Reshaping a minibinder against a SnoaL-like protein

A histidine on a strand marks one end of a phenylalanine-rich site on the target, a SnoaL-like protein from Pedobacter. The binder is a helical protein of 70 residues. Every structure and outcome described here comes from a computed model of the complex, not from measurement.

Target sequence: MKKTQTLLGAVLILGSLTIPTAHLNAQTQIQTKNAAVTPVSVMDKAVYKHFEVLNISSSERRLSEMGKIYSSDFHIVDTFFEHFTCKDFNNAVNEIHKKFPGQNFTLVEVKTLNNVARATWKLGDALNGENIFLFKDGKITDIIAFVSVNK

Starting binder: SAEDERNIRDARDAFRALYAAERALKTAGGEEADALRDRIGELRNDIGMLQMDLSFAGLDEVFREVKRNA

A model of the two together, with the target as the first chain:
């Protein structure tokens, strides 16, 4: 199922003692902003794990590990691919391994801000990229990436 | 090169197949819809790999034109 906009599906904060009804959009925005911030250590570990998972040669094991770090509504869009399931993304990673045998994803740098991580990476000498990772409840929900080929 | 020409032709064919599958999905249900979703995922992967090949060949603008005209 595609990721839904939580802003449109507003969940009223029951028990807000002083919030008038006219603040339903404000409560939705406050609840969205008050979503638990993912600890930096959790995000760092998840970003590192993401690249470890991409380097797994066994497609079956890689897919299983994706399920541990990506949300059920996972979405990825990058320069070459867009997928709405771990299965379809895992198939894209299979093709990357076939195209660049023996080359590994290497994390270069990671920085974090609230529920967002930015990472730069390489795939051997063939590709380099910049990823934005969005987090909710300790899981990666979205990856947005700009990927360049090394000519 | 002959490889580049094949990749361009294959990308054009894959986009046309993708759009046809997406149109078919609009009215499909059940197992037919599931099969079309699987096919769409495969076609998106094929297109991504062809785009990468064309990018290595310096043909990014050609790829964009293929996508636009499919």
């Amino acid at each position: 199922m595609k990721k839904t906009q939580t802003l449109l599906g507003a969940v009223l904060i029951l028990g807000s003692l002083t919030i008038p009804t006219a603040h339903l959009n404000a409560q939705t925005q406050i609840q969205t902003k008050n979503a638990a911030v993912t600890p930096v250590s959790v995000m760092d570990k998840a970003v590192y794990k993401h690249f470890e998972v991409l380097n797994i040669s066994s497609s079956e094991r890689r897919l299983s590990e994706m399920g541990k770090i990506y949300s059920s509504d996972f979405h990825i869009v990058d320069t070459f691919f867009e997928h709405f399931t771990c299965k379809d993304f895992n198939n894209a990673v299979n093709e990357i391994h076939k195209k660049f045998p023996g080359q590994n994803f290497t994390l270069v740098e990671v920085k974090t801000l609230n529920n967002v991580a930015r990472a730069t990476w390489k795939l051997g000498d063939a590709l380099n990229g910049e990823n934005i990772f969005l987090f909710k409840d300790g899981k990666i929900t979205d990856i947005i990436a700009f990927v360049s080929v090394n000519k | 090169s002959a490889e580049d020409e094949r990749n361009i032709r294959d990308a054009r064919d894959a986009f046309r197949a993708l759009y046809a599958a997406e149109r078919a999905l609009k009215t499909a249900g059940g197992e037919e819809a599931d099969a079309l979703r699987d096919r769409i995922g495969e076609l998106r992967n094929d297109i991504g790999m062809l785009q990468m090949d064309l990018s290595f060949a310096g043909l990014d603008e050609v790829f964009r034109e293929v996508k636009r005209n499919a």

The binder lays its second helix across the site. Its N45 hydrogen bonds to that histidine, the target's H83, while M49, M52 and F56 cover a largely nonpolar surface that includes the target's F80, F81, I96, F100 and V149. The binder's D53 and, on the third helix, D60 form salt bridges with the target's K99 and K151.

Each design is made from the best so far, called the reference, and compared with it. All swaps are in the binder's second helix, and the residues they touch belong to the target.

1. With G48M, predicted affinity decreases. The binder's G48 only grazes F80 and F81, whereas methionine reaches F81, A92 and E95. Meanwhile the binder's N45 loses its hydrogen bond to H83 and its contact with A92, and M49 leaves F81. The added bulk seems to displace its neighbors, so the glycine stays.

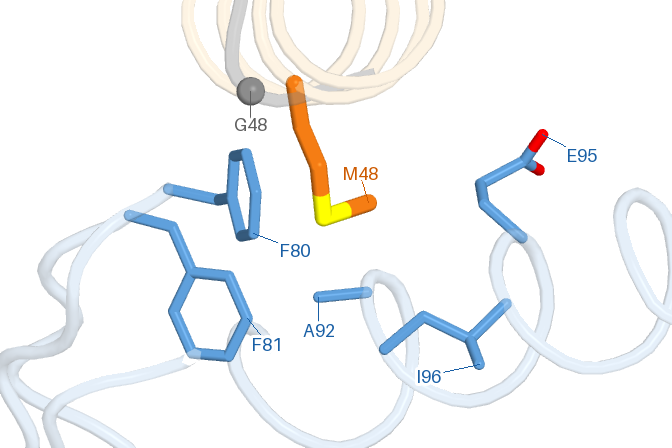
G48M beside the target's F80, F81, A92 and E95, with the old residue in gray, the new one in orange and target residues in blue. Here and below, any dashes link polar atoms that lie close in one sampled model; the discussion ignores those that don't recur across predictions.

2. G48D ranks far lower. The model cannot place this binder reliably, so there are no new contacts to read. A carboxylate pressed toward the rings of F80 and F81 would probably shed water without finding a partner.

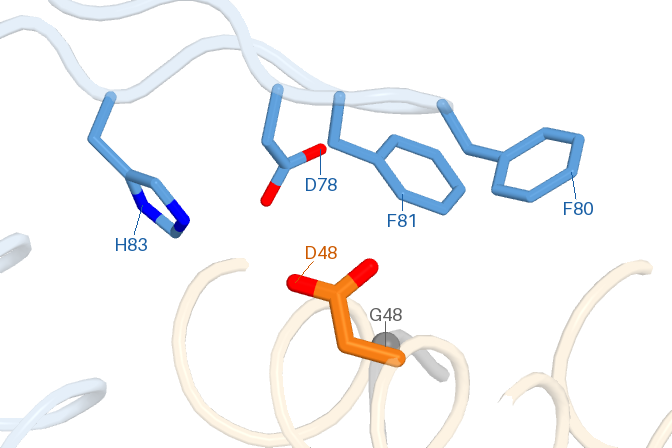
G48D near the target's D78, F80, F81 and H83.

3. G48D+M49F is predicted to impair binding severely, again without a trustworthy pose. Phenylalanine replaces a flexible methionine that lies against F81, E95, I96 and K99. Since G48D does comparable damage alone, we learn little about the ring itself.

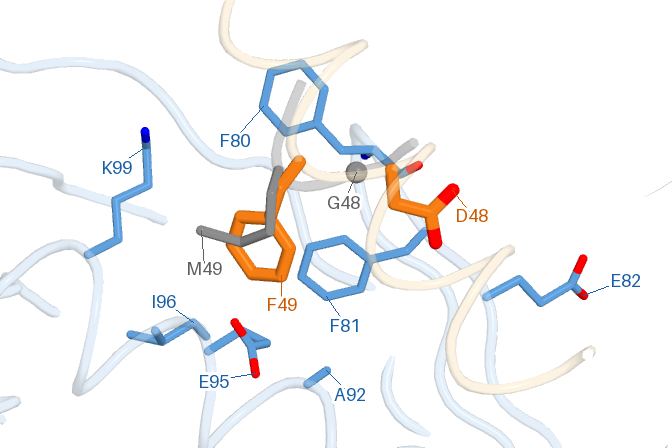
G48D+M49F with the target's F80, F81, E95, I96 and K99.

4. N45R+F56I leaves the ranking essentially unchanged. Arginine gives up the hydrogen bond to H83 but lies along the target helix at N91, A92 and E95. Isoleucine keeps only V149 from the phenylalanine's patch of K99, F100, A126 and V149, and the binder's S55 loses V149. A gain at one position may offset a loss at the other, or both may be neutral. Neither swap is kept.

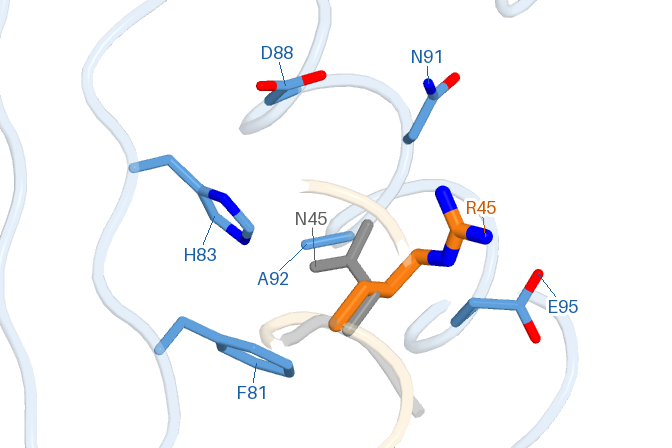
N45R among the target's H83, N91, A92 and E95.

5. For R44N+F56V, predicted affinity decreases sharply. Asparagine, like the arginine before it, merely brushes the strand around H83. Valine touches only V149, while the binder's M52 loses L127 and S55 loses V149. A poorly filled nonpolar patch is a plausible cost, but isoleucine gave up the same partners in design 4 with no net penalty, so that cannot be the whole explanation.

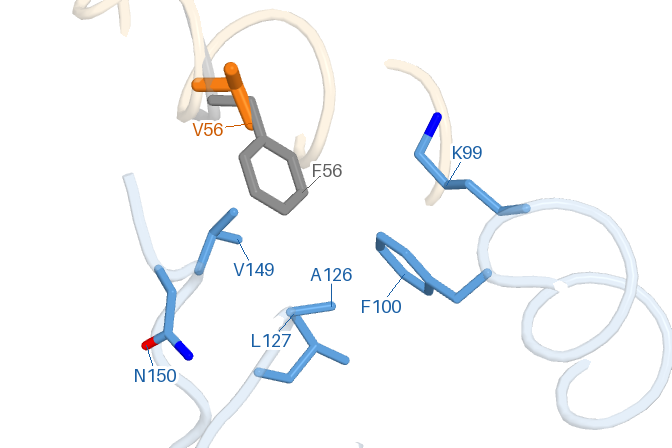
F56V facing the target's K99, F100, A126 and V149.

6. R44Q+S55E ranks higher and becomes the reference. Where arginine skimmed the strand from F81 to F84, glutamine hydrogen bonds to the backbone of E82, a natural partner for an amide. Glutamate rests on V149 as serine did. Elsewhere, the binder's M52 trades I96 for V149, M49 leaves F81, Q51 loses its hydrogen bond to the T79 backbone, and D38 comes near the like-charged D88. The new bond could outweigh these costs, though the credit belongs to the pair.

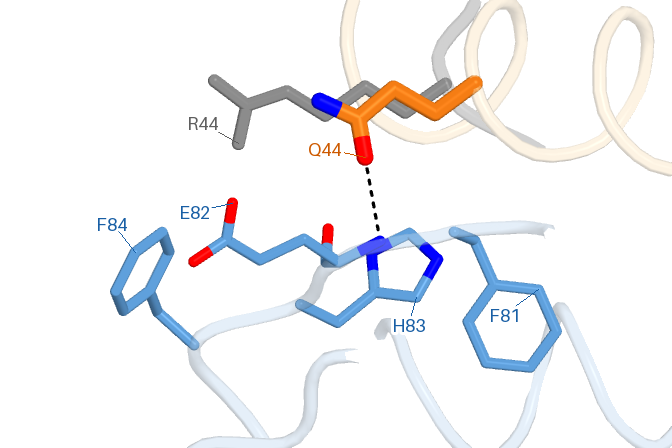
R44Q alongside the target's F81, E82, H83 and F84.

7. G41K+F56W ranks far below the new reference. Glycine hardly reached H83, whereas lysine forms a salt bridge with D88. Tryptophan keeps F100, A126 and V149, adds K99 and hydrogen bonds to the backbone of N150. Both look attractive locally, but the binder's Q44 and N45 lose their hydrogen bonds to E82 and H83. Larger residues at both ends may shift the helix off the strand.

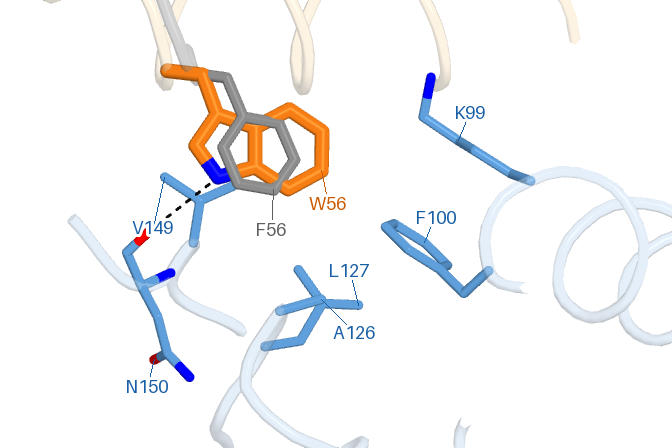
F56W with the target's K99, F100, A126, V149 and N150.

8. N45D+G48I is predicted to impair binding heavily, and no dependable pose emerges. Aspartate would bring a negative charge near the target's D88 and E95, where asparagine had bonded to H83. Isoleucine would force a branched side chain into the glycine's narrow space by F80. Either could be responsible.

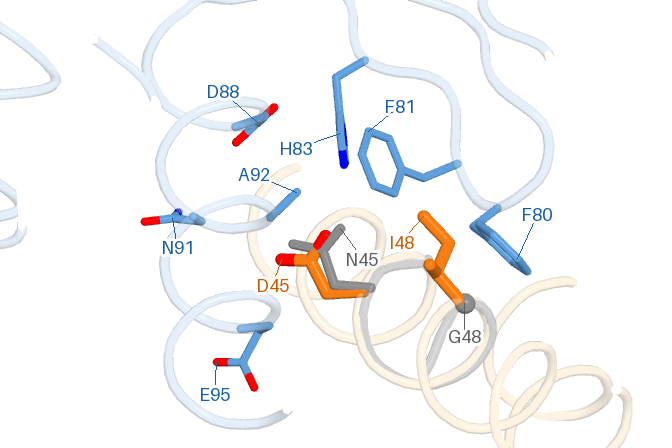
N45D+G48I laid onto the earlier design's pose, near the target's F80, H83, D88 and E95.

9. With N45T, predicted affinity increases, and the swap is carried forward. Threonine preserves the hydrogen bond to H83 and the contact with A92, and also packs against E95. The binder's Q51 regains the T79 backbone, although M52 lets go of V149. A hydroxyl and a methyl on one compact side chain seem well suited to a spot between a histidine and an alanine.

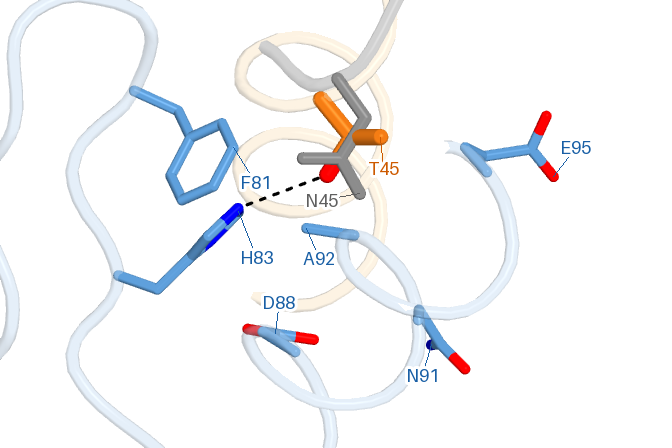
N45T between the target's H83, A92 and E95.

10. G48A+M49K ranks much lower, and the model finds no convincing placement. Alanine adds just a methyl near F80, which may already be too much. Lysine replaces a methionine lying against E95 and K99, so it could meet repulsion as readily as attraction. The two effects cannot be separated.

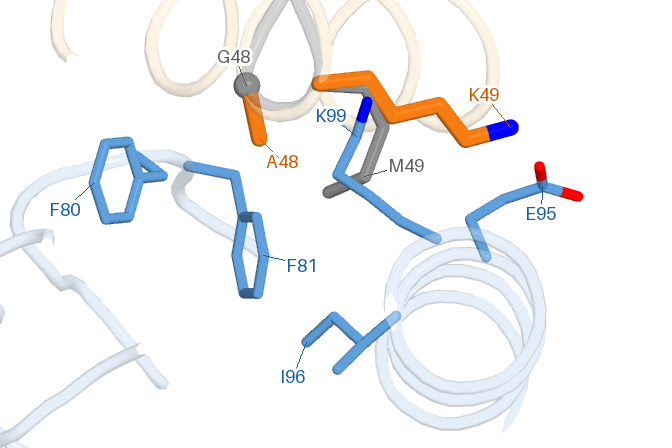
G48A+M49K laid onto the earlier design's pose, by the target's F80, F81, E95 and K99.

11. Predicted affinity decreases steeply with Q44Y+E55R. Tyrosine makes only glancing contact with F81 and H83, forfeiting glutamine's bond to the E82 backbone. Arginine keeps V149 and adds F80, but the binder's D60 loses its salt bridge with K151, perhaps because the nearby charge is reversed, and Q51 loses T79. A new salt bridge from the binder's D38 to K87 and extra packing by M49 do not compensate.

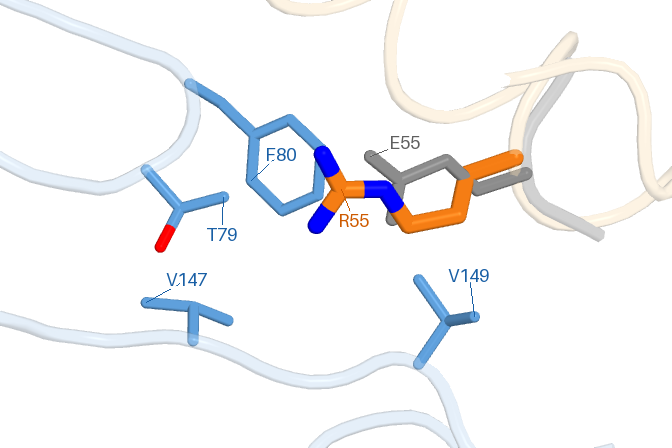
E55R next to the target's T79, F80, V147 and V149.

12. G41S makes no appreciable difference to predicted affinity. Serine hydrogen bonds to H83 and D88, which glycine scarcely reached. The binder's M52 recovers V149, while Q51 loses its bond to T79. Hydrogen bonds at the rim compete with water and may be worth little, or the changes may cancel. The reference keeps G41.

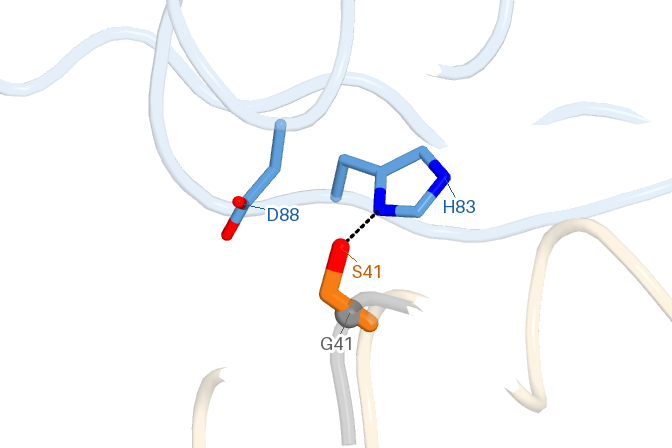
G41S beside the target's H83 and D88.

13. T45N+E55D is predicted to impair binding substantially. Asparagine still bonds to H83 and touches A92, but exchanges E95 for F81. Aspartate stays on V149 and engages K151 through a salt bridge and a backbone hydrogen bond. However, the binder's D60 loses K151, and Q44 and Q51 lose their bonds to the target backbone. Undoing N45T probably explains part of the drop, and the aspartate seems only to take over an existing salt bridge.

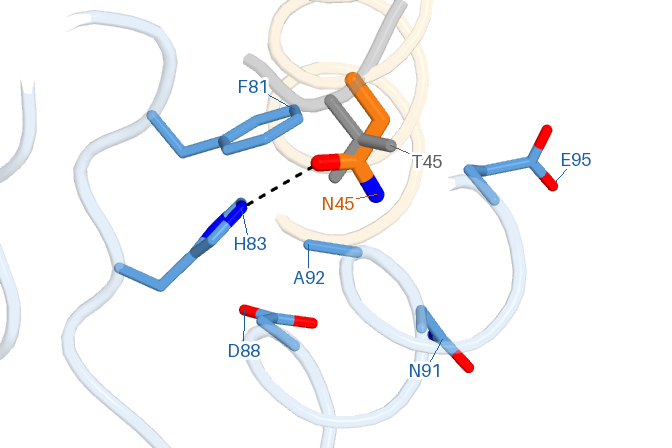
T45N among the target's F81, H83, A92 and E95.

14. Q51L+M52R ranks far lower, with a pose too uncertain to interpret. Leucine has no side-chain group to replace glutamine's hydrogen bond to the T79 backbone. Arginine would put a positive charge where methionine nestles among F80, F100 and the already positive K99. Both are chemically awkward, and neither is tested alone.

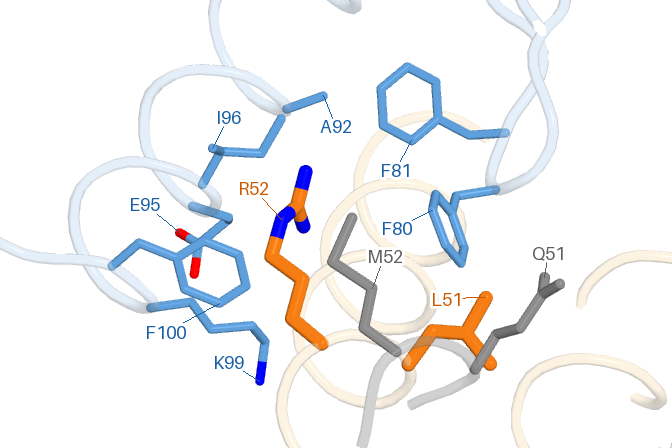
Q51L+M52R laid onto the earlier design's pose, near the target's F80, F81, K99 and F100.

15. T45L brings a large decrease in predicted affinity. Leucine keeps A92 and E95 and adds F81, but cannot hydrogen bond to H83. The binder's M49 and M52 gain nonpolar contacts, yet Q44 and Q51 lose their backbone partners. Arginine also lacked the H83 bond in design 4, so the trouble may lie as much in leucine's bulky fork reseating the helix as in the missing hydroxyl.

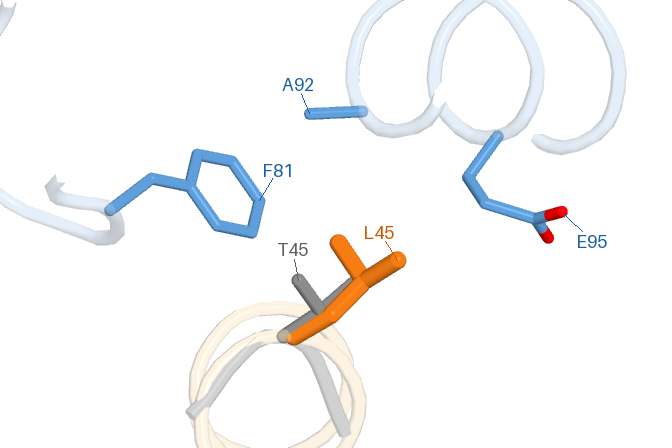
T45L with the old binder laid onto the new pose, by the target's F81, A92 and E95.

16. E55V+F56W ranks much lower than the reference. Valine keeps V149 but removes a negative charge near K151. Tryptophan holds F100 and V149 while exchanging A126 for K151. The binder's D60 loses its salt bridge to that lysine, and Q51 its bond to T79. The larger ring may crowd this end of the site, although valine could share the blame.

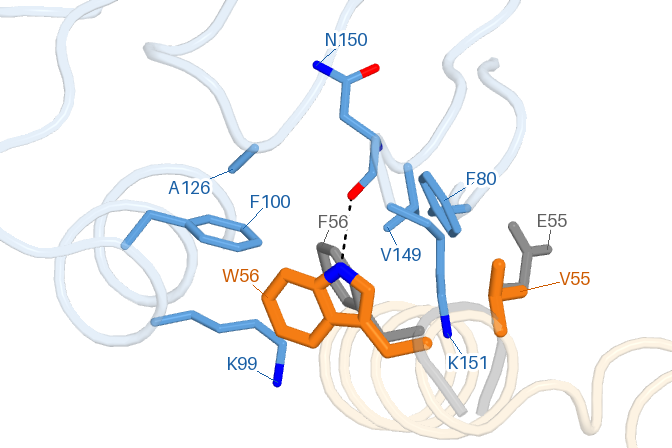
E55V+F56W with the target's F100, A126, V149 and K151.

The best overall is design 9, which carries R44Q+N45T+S55E. It ranks far higher than the starting binder, and its interface is predicted with confidence.

Final binder: SAEDERNIRDARDAFRALYAAERALKTAGGEEADALRDRIGELQTDIGMLQMDLEFAGLDEVFREVKRNA

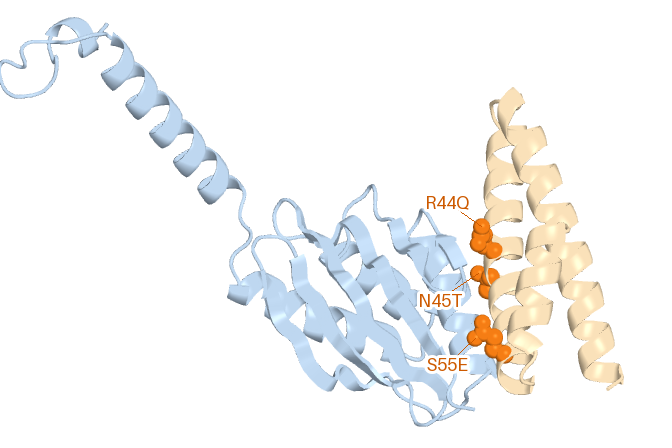
The whole final complex, with the target in pale blue, the binder in pale orange and the side chains that differ from the start as orange spheres.

For this target, the predictions favor a close-fitting helix with a nonpolar center and well-placed polar groups around it. Along the target's strand and adjoining loop, they favor glutamine at binder position 44 for the E82 backbone, threonine at 45 for H83 and A92, and glutamine at 51 for the T79 backbone. Threonine has the cleanest support, since it ranks higher as a lone swap. Position 48 is best left as glycine, as every design with a side chain there ranks lower.

The binder's M49, M52 and F56 supply the nonpolar packing, with M49 against E95 and K99, M52 against F80, K99 and F100, and F56 against F100, A126 and V149. Isoleucine at 56 may be tolerated, at least alongside N45R. Acidic residues suit the lysine-bearing edge, where the binder's D53 pairs with K99, D60 pairs with K151, and E55 lies on V149.

The predictions argue against leucine at 45 and, on the weaker evidence of paired swaps, against tryptophan or valine at 56 and positive charge at 49, 52 or 55. Above all, they disfavor added contacts that come at the cost of the existing hydrogen bonds to the target's strand and loop.